# Nanobody design against a CBM-cenC domain-containing protein

The target was a CBM-cenC domain-containing protein from Bacteroidota.

Target sequence: MNNFECQQNYAVVCCITTEIVTNPYKTGINTSASVLKVTDNGTDAWDALVFDLGAAINLSTKNKLKIKIYSTKAVPLLAKLEGGSSGAKEVWGAITTANAWTEYTFDFSDQSAANHKKIVLFFNGGASDGTATDIYYIDDLKWE

Starting nanobody, numbered sequentially along the chain: EVQLVESGGGLVQAGGSLRLSCVASGITLSDDPVAWYRQPPGNERDWVATIVNDDTFYADSVKGRFTVSRDNAKNTLYLQMNSLEPEDTATYYCWDRAHKIWGQGTLVTVSS

Co-folded model of the target and the binder:
């Protein structure tokens, strides 16, 4: 059982900031009271949100990463597992739906033996336009 | 020297089609994550489509109308744009994530 929620003490690679906030969009699939606000300043193509779990993730049965996201922009989204006994694993996806809470899935079913300890998210695939603060609201990070 | 050069933009009527090309030199696009972005006049640069190996991803606003593809022998990324709408008017850019490089853009104008 690996059901993760957002936390204020996430490690970040410059220049992402995070804050737990009142959910500004209590609608659709996510009427939760609080969500994680992720702010990407757009100055570094490798800006990343890192969930360091401190222990190997059990992927033997639940190995699909799920996350609810609200974004005003459609962007690529790269999910990565790392810190295990094998090299990092990247799975590309996208936030395809703007202006609605949507649940996205990243399939790590081939990683059950890798003992990864970190989940890393790259918003907008690391592409920087340098001109706007990009904000993403996320909730209900979990394994299924 | 590393370059991405877009071409194929122009003026087209609504409902029409265009095919954009992005030719890379000084790098090999083959397995790089590469993408099309567009910047409408007076607006931010918006993501359009990404290709990684054989996997393609699209913003919902273009899905079903646009197709991204890659010809590795020609070191070229393509964007086939069908059923064009005036809202598709923008400068289109290609982007290579592995090398962190943008092209200079090609202008697409869709008239009503």
């Amino acid at each position: 059982m690996n059901n993760f929620e957002c936390q204020q003490n996430y490690a970040v690679v410059c220049c992402i900031t995070t804050e737990i906030v009142t959910n500004p969009y209590k609608t659709g699939i996510n009427t939760s009271a609080s969500v994680l606000k992720v702010t990407d300043n757009g100055t570094d193509a490798w800006d990343a949100l890192v969930f360091d779990l401190g222990a190997a993730i059990n992927l033997s049965t639940k190995n699909k990463l799920k996350i609810k996201i609200y974004s005003t922009k459609a962007v690529p989204l790269l999910a990565k597992l790392e810190g295990g006994s094998s090299g990092a694993k990247e799975v590309w996806g996208a936030i395809t739906t703007a202006n609605a809470w949507t649940e996205y899935t990243f399939d790590f079913s081939d990683q059950s033996a890798a003992n990864h300890k970190k989940i890393v998210l790259f918003f907008n695939g690391g592409a920087s336009d340098g001109t706007a603060t990009d904000i993403y609201y996320i909730d209900d990070l979990k394994w299924e | 020297e590393v370059q991405l050069v877009e071409s194929g933009g122009g003026l087209v009527q609504a409902g029409g089609s265009l095919r954009l090309s992005c030719v890379a030199s000084g790098i090999t696009l083959s397995d790089d994550p590469v993408a099309w972005y567009r910047q409408p006049p007076g607006n931010e640069r918006d993501w359009v489509a990404t290709i990684v190996n054989d996997d393609t991803f699209y913003a919902d606003s273009v899905k079903g109308r646009f197709t991204v593809s890659r010809d590795n022998a020609k070191n070229t990324l393509y964007l086939q744009m069908n059923s064009l709408e005036p809202e598709d008017t923008a400068t289109y850019y290609c982007w290579d994530r592995a090398h962190k490089i943008w092209g200079q853009g090609t202008l697409v104008t869709v008239s009503s």

All structures and binding effects described here were predicted by computation, and none was measured in a laboratory.

## 1. Serine in place of Phe57

Following the change to serine in place of Phe57, the binder was predicted to bind more weakly. In CDR2, the phenylalanine ring had lain across target Trp92, Gly93 and Ala94, whereas serine only grazed Ala94. Uncovering this nonpolar stretch of strand probably explained the loss. The starting nanobody remained the template, the best design so far on which each mutant was built.

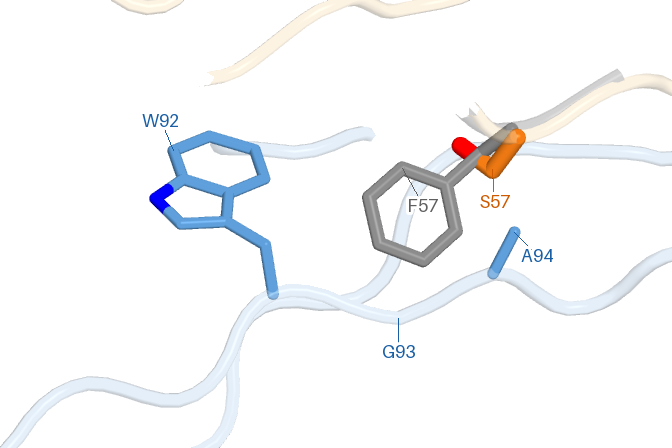
Serine (orange) in place of binder Phe57 (gray), with target Trp92, Gly93 and Ala94 (blue). Throughout, dashed lines are the polar contacts of just the one model drawn; some don't hold up in repeat predictions, and the text doesn't count them.

## 2. Tyrosine in place of Pro33, threonine in place of Ala59

When tyrosine in place of Pro33 and threonine in place of Ala59 were introduced into the template, predicted binding was weakened. Tyrosine in CDR1 kept proline's contact with target Trp92 and added Pro76, while CDR2 position 59 still only brushed target Ala74 and Thr96. Elsewhere, binder Tyr37 lost packing and a backbone hydrogen bond with target Asn124. Neither change could be blamed alone, and both were dropped.

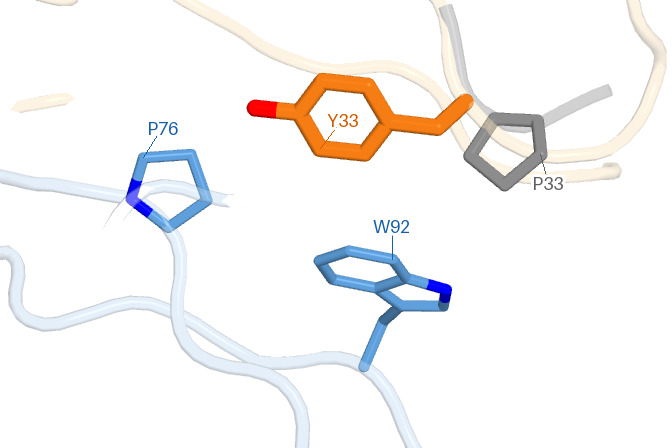
Tyrosine in place of binder Pro33, with target Pro76 and Trp92.

## 3. Asparagine in place of Thr50

With asparagine in place of Thr50, the modelled complex seemed much more loosely bound. This CDR2 threonine had only skimmed target Pro76, whereas asparagine rested against target Trp92. A polar amide may have been costly to bury beside those rings without a hydrogen-bond partner. Thr50 stayed.

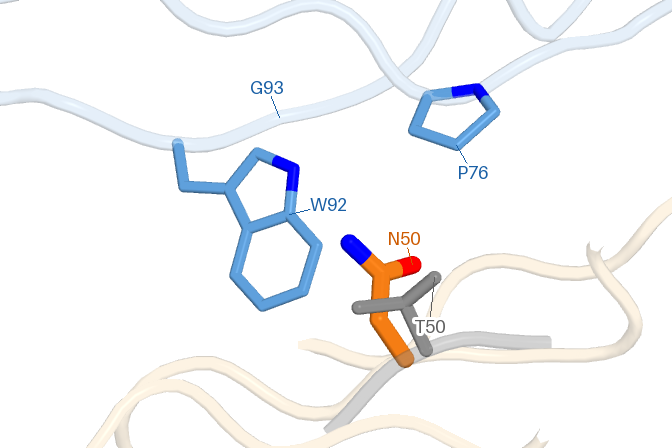
Asparagine in place of binder Thr50, with target Pro76, Trp92 and Gly93.

## 4. Phenylalanine in place of Pro33

The mutant with phenylalanine in place of Pro33 was expected to bind about as well as the template. The ring reached target Pro76 as well as Trp92, but binder Tyr37 lost some contact with target Asn124, and binder Lys100 left target Ala45. Gains and losses may have cancelled, and the change was not kept.

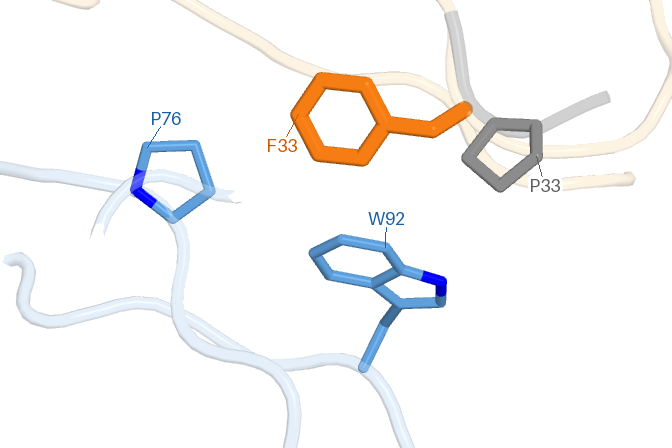
Phenylalanine in place of binder Pro33, with target Pro76 and Trp92.

## 5. Glycine in place of Ser30

The predicted effect of glycine in place of Ser30 was stronger binding. Neither residue at this CDR1 position made lasting contact with the target. Elsewhere, binder Asp60 gained packing against target Thr97, while binder Tyr37 and Glu44 lost contacts, but similar shifts had appeared in mutants that did not improve. The contacts therefore did not explain the gain, although glycine may have eased the loop's conformation. This mutant became the template.

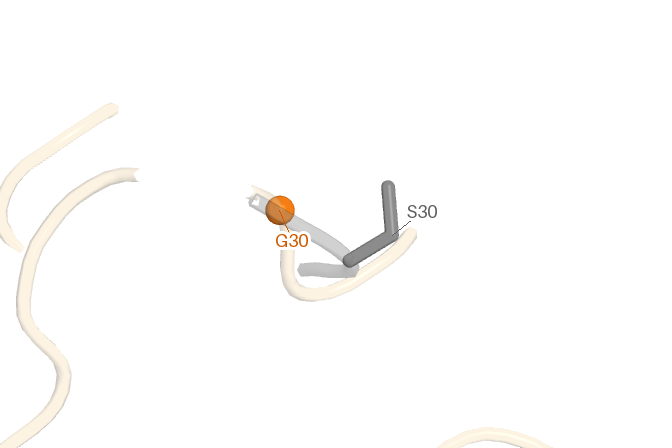
Glycine in place of binder Ser30, with no target residue near enough to draw.

## 6. Valine in place of Pro33

Following the change to valine in place of Pro33, the binder was computed to bind more weakly. Like proline, valine lay against target Trp92 alone. Binder Arg97 gained a salt bridge with target Glu90, while binder Asp60 lost its packing against target Thr97. The short, branched side chain may have fitted less well while covering nothing new, and it was not kept.

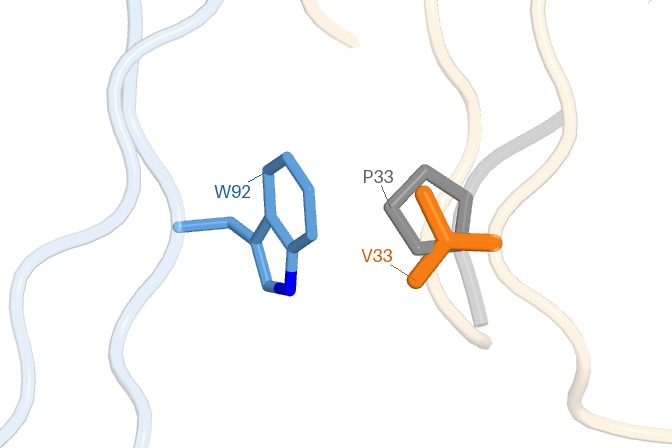
Valine in place of binder Pro33, with target Trp92.

## 7. Tyrosine in place of Pro33, lysine in place of Arg97

When tyrosine in place of Pro33 and lysine in place of Arg97 entered the template, predicted binding was greatly weakened. Tyrosine again added target Pro76 to the Trp92 contact, and lysine in CDR3 lay against target Trp46 and Trp92 as arginine had. These contacts did not account for so large a loss or show which change caused it. Both were discarded.

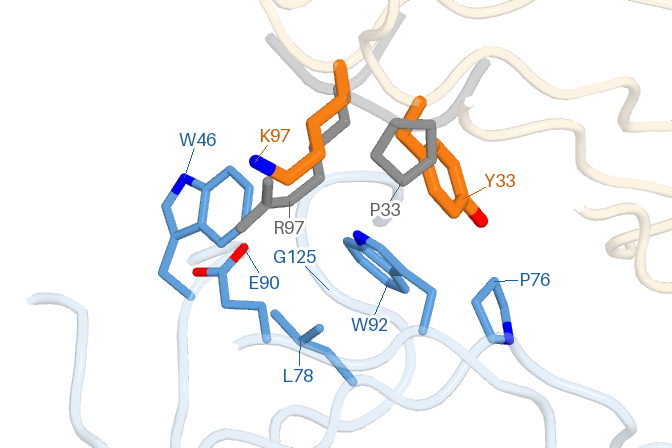
Lysine in place of binder Arg97 and tyrosine in place of Pro33, with target residues including Trp46, Pro76, Glu90 and Trp92.

## 8. Methionine in place of Pro33

With methionine in place of Pro33, the modelled complex seemed more tightly bound. Methionine kept the contact with target Trp92 and extended to Pro76, with no contacts lost elsewhere. The aromatic replacements had reached both residues too, so reach alone was insufficient. A flexible, unbranched chain probably settled against the two rings more easily. Met33 joined Gly30 in the template.

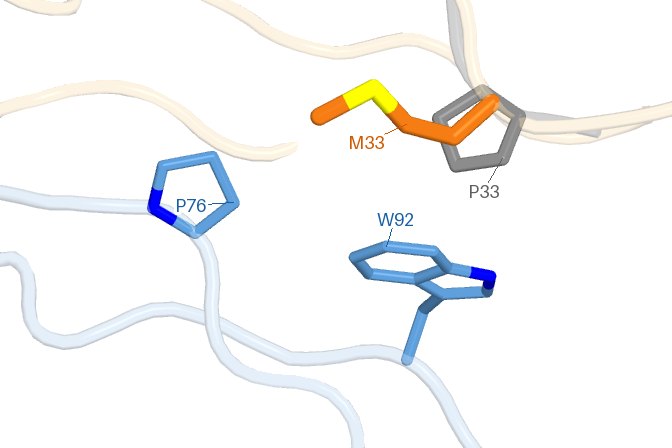
Methionine in place of binder Pro33, with target Pro76 and Trp92.

## 9. Glycine in place of Thr50, proline in place of Tyr58

The mutant with glycine in place of Thr50 and proline in place of Tyr58 was expected to bind far less avidly than the template. The two positions lost their light contacts with target Pro76 and Thr96, respectively, while binder Arg45 gained one with target Asp129. Glycine and proline both tend to destabilize strands, so either or both may have disturbed CDR2. Neither was kept.

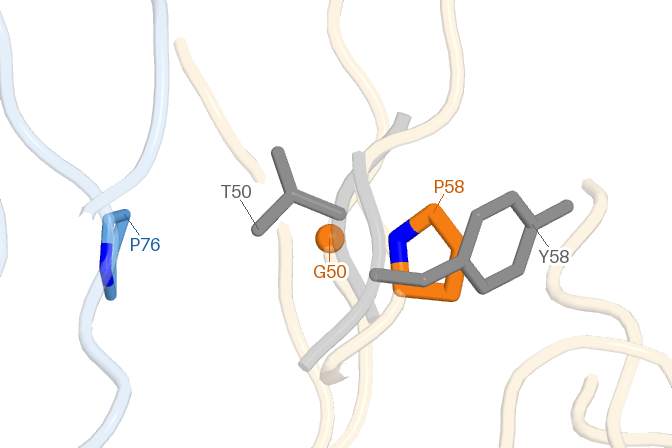
Proline in place of binder Tyr58 and glycine in place of Thr50, with target Pro76.

## 10. Leucine in place of Val52

The computed effect of leucine in place of Val52 was much weaker binding. Both side chains sat against target Trp92 from CDR2, so the contacts offered no explanation. The longer leucine may have crowded a space that valine already filled. Val52 stayed.

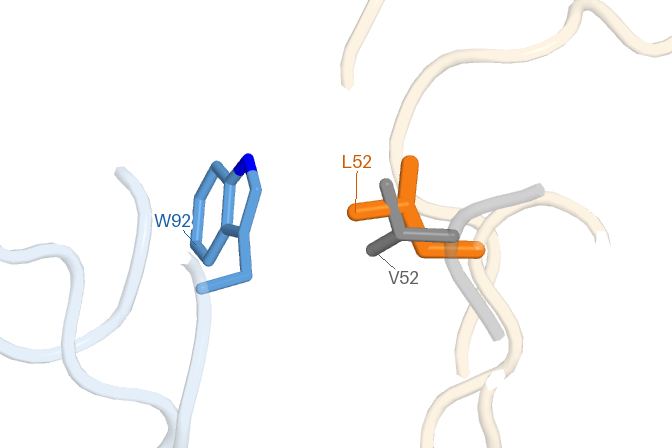
Leucine in place of binder Val52, with target Trp92.

## 11. Leucine in place of Phe57

Following the change to leucine in place of Phe57, the binder was predicted to hold the target more weakly. Leucine still covered target Trp92 and Gly93 but lost Ala94, and binder Asp60 lost its packing against target Thr97. Together with the serine mutant, this suggested that the strand favored a broad, flat ring over a smaller side chain, even a hydrophobic one. Phe57 was retained.

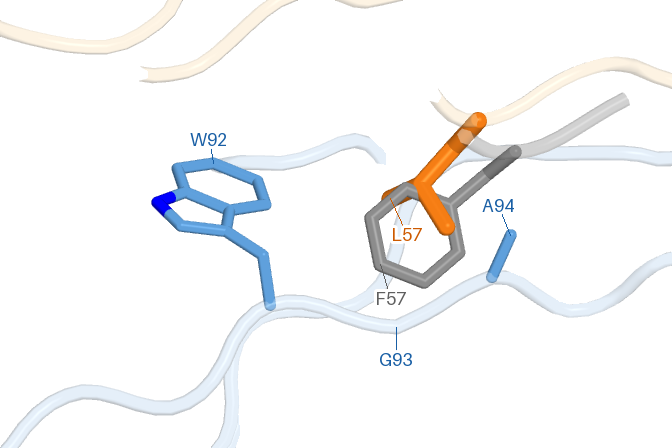
Leucine in place of binder Phe57, with target Trp92, Gly93 and Ala94.

## 12. Glycine in place of Asp54

When glycine in place of Asp54 was introduced, predicted binding was left essentially unchanged. This CDR2 position had no persistent contact with the target in either form. Binder Trp102 gained a hydrogen bond to the backbone of target Ser128 without evident benefit, and the template stayed as it was.

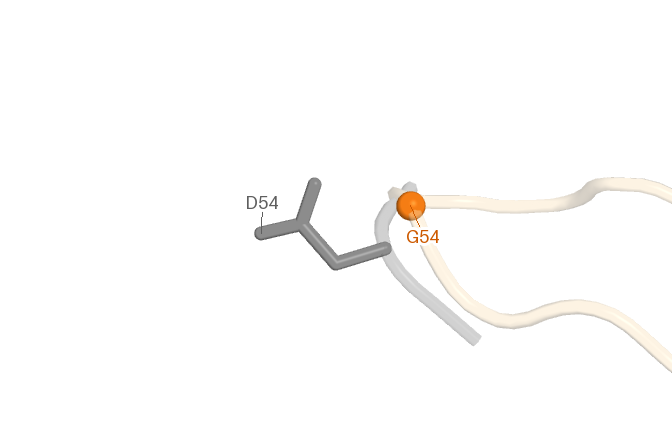
Glycine in place of binder Asp54, with no target residue near enough to draw.

## 13. Isoleucine in place of Thr50

With isoleucine in place of Thr50, the modelled complex seemed more loosely bound. Where threonine had hardly met target Pro76, isoleucine pressed against both Pro76 and Trp92, and binder Tyr37 regained packing against target Asn124. As with asparagine, added contact accompanied a poorer result, suggesting little room for a larger side chain. The change was dropped.

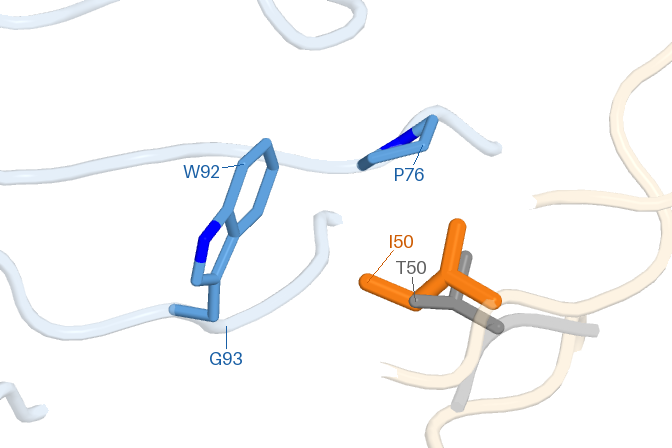
Isoleucine in place of binder Thr50, with target Pro76, Trp92 and Gly93.

## 14. Asparagine in place of Tyr58

The mutant with asparagine in place of Tyr58 was expected to bind much as the template did. Both residues made only glancing contact with target Thr96, so the aromatic ring probably contributed little to the interface. The template kept Tyr58.

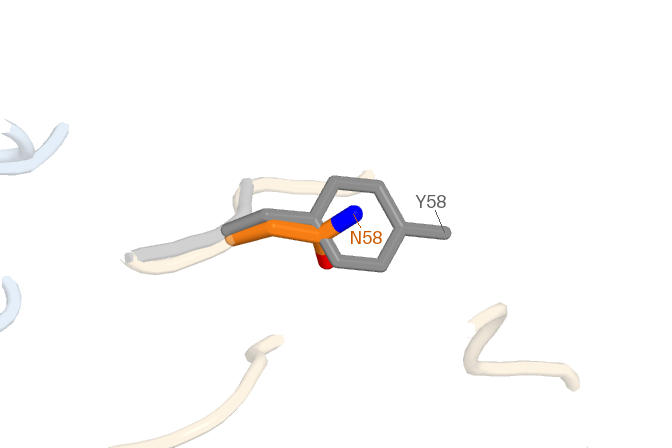
Asparagine in place of binder Tyr58, with no target residue near enough to draw.

## 15. Leucine in place of Val34, glutamate in place of Arg97

The predicted effect of leucine in place of Val34 and glutamate in place of Arg97 was stronger binding. Position 34 in CDR1 made no lasting target contact before or after. Arginine had lain against target Trp92 and hydrogen-bonded to the backbone of target Gly125. Glutamate packed against both and bonded to the backbone of target Gly126 instead.

Binder Asp32 also gained a hydrogen bond to target Trp92, and binder Tyr37 gained packing against target Pro76 and Asn124. The carboxylate may have suited the backbone amides of the glycine loop, and leucine may have adjusted CDR1 from within, but neither change was tested alone. Both were carried forward.

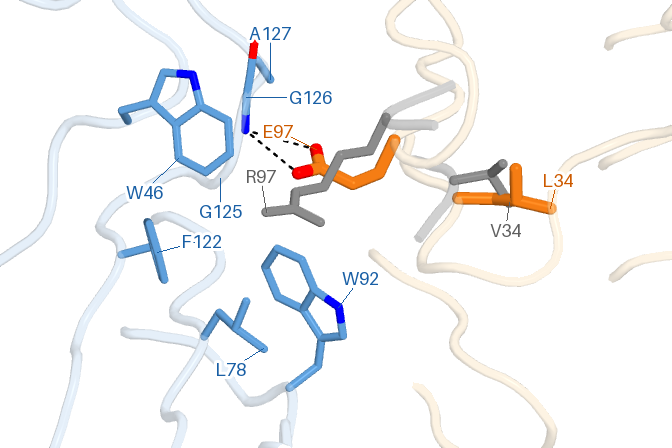
Glutamate in place of binder Arg97 and leucine in place of Val34, with target residues including Trp92, Gly125 and Gly126.

## The best design and what the target favored

The best design carried Gly30, Met33, Leu34 and Glu97. It was predicted to bind far better than the starting nanobody, with a confidently modelled interface.

Final sequence: EVQLVESGGGLVQAGGSLRLSCVASGITLGDDMLAWYRQPPGNERDWVATIVNDDTFYADSVKGRFTVSRDNAKNTLYLQMNSLEPEDTATYYCWDEAHKIWGQGTLVTVSS

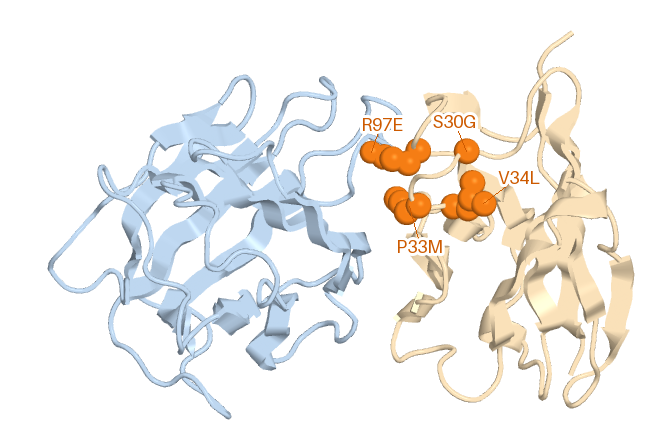
The final complex, with the target in pale blue, the binder in pale orange and side chains that differ from the start as orange spheres.

The predictions favored a closely fitted, largely nonpolar surface around target Trp92 and Pro76. On the binder, this meant flexible methionine at 33, small threonine at 50, compact valine at 52 and a flat aromatic ring at 57. They also favored glycine at 30 and, as a pair, Leu34 with Glu97, the latter bonded to the target's glycine loop.

Several binder residues supported the interface but were never varied. Trp47 covered target Ala74 to Pro76, Ala94 and Thr96, while Trp95 and Trp102 met target Ala127. Polar links joined binder Tyr37 to target Asn124, binder Glu44 to target Lys73, and binder Asp60 to target Thr96 and Thr97.

The predictions disfavored larger side chains at binder positions 50 and 52, smaller ones at 57, valine at 33, both pairs containing Tyr33, and Gly50 combined with Pro58. Around target Trp92, they appeared to reward side-chain shape and fit more than added contact.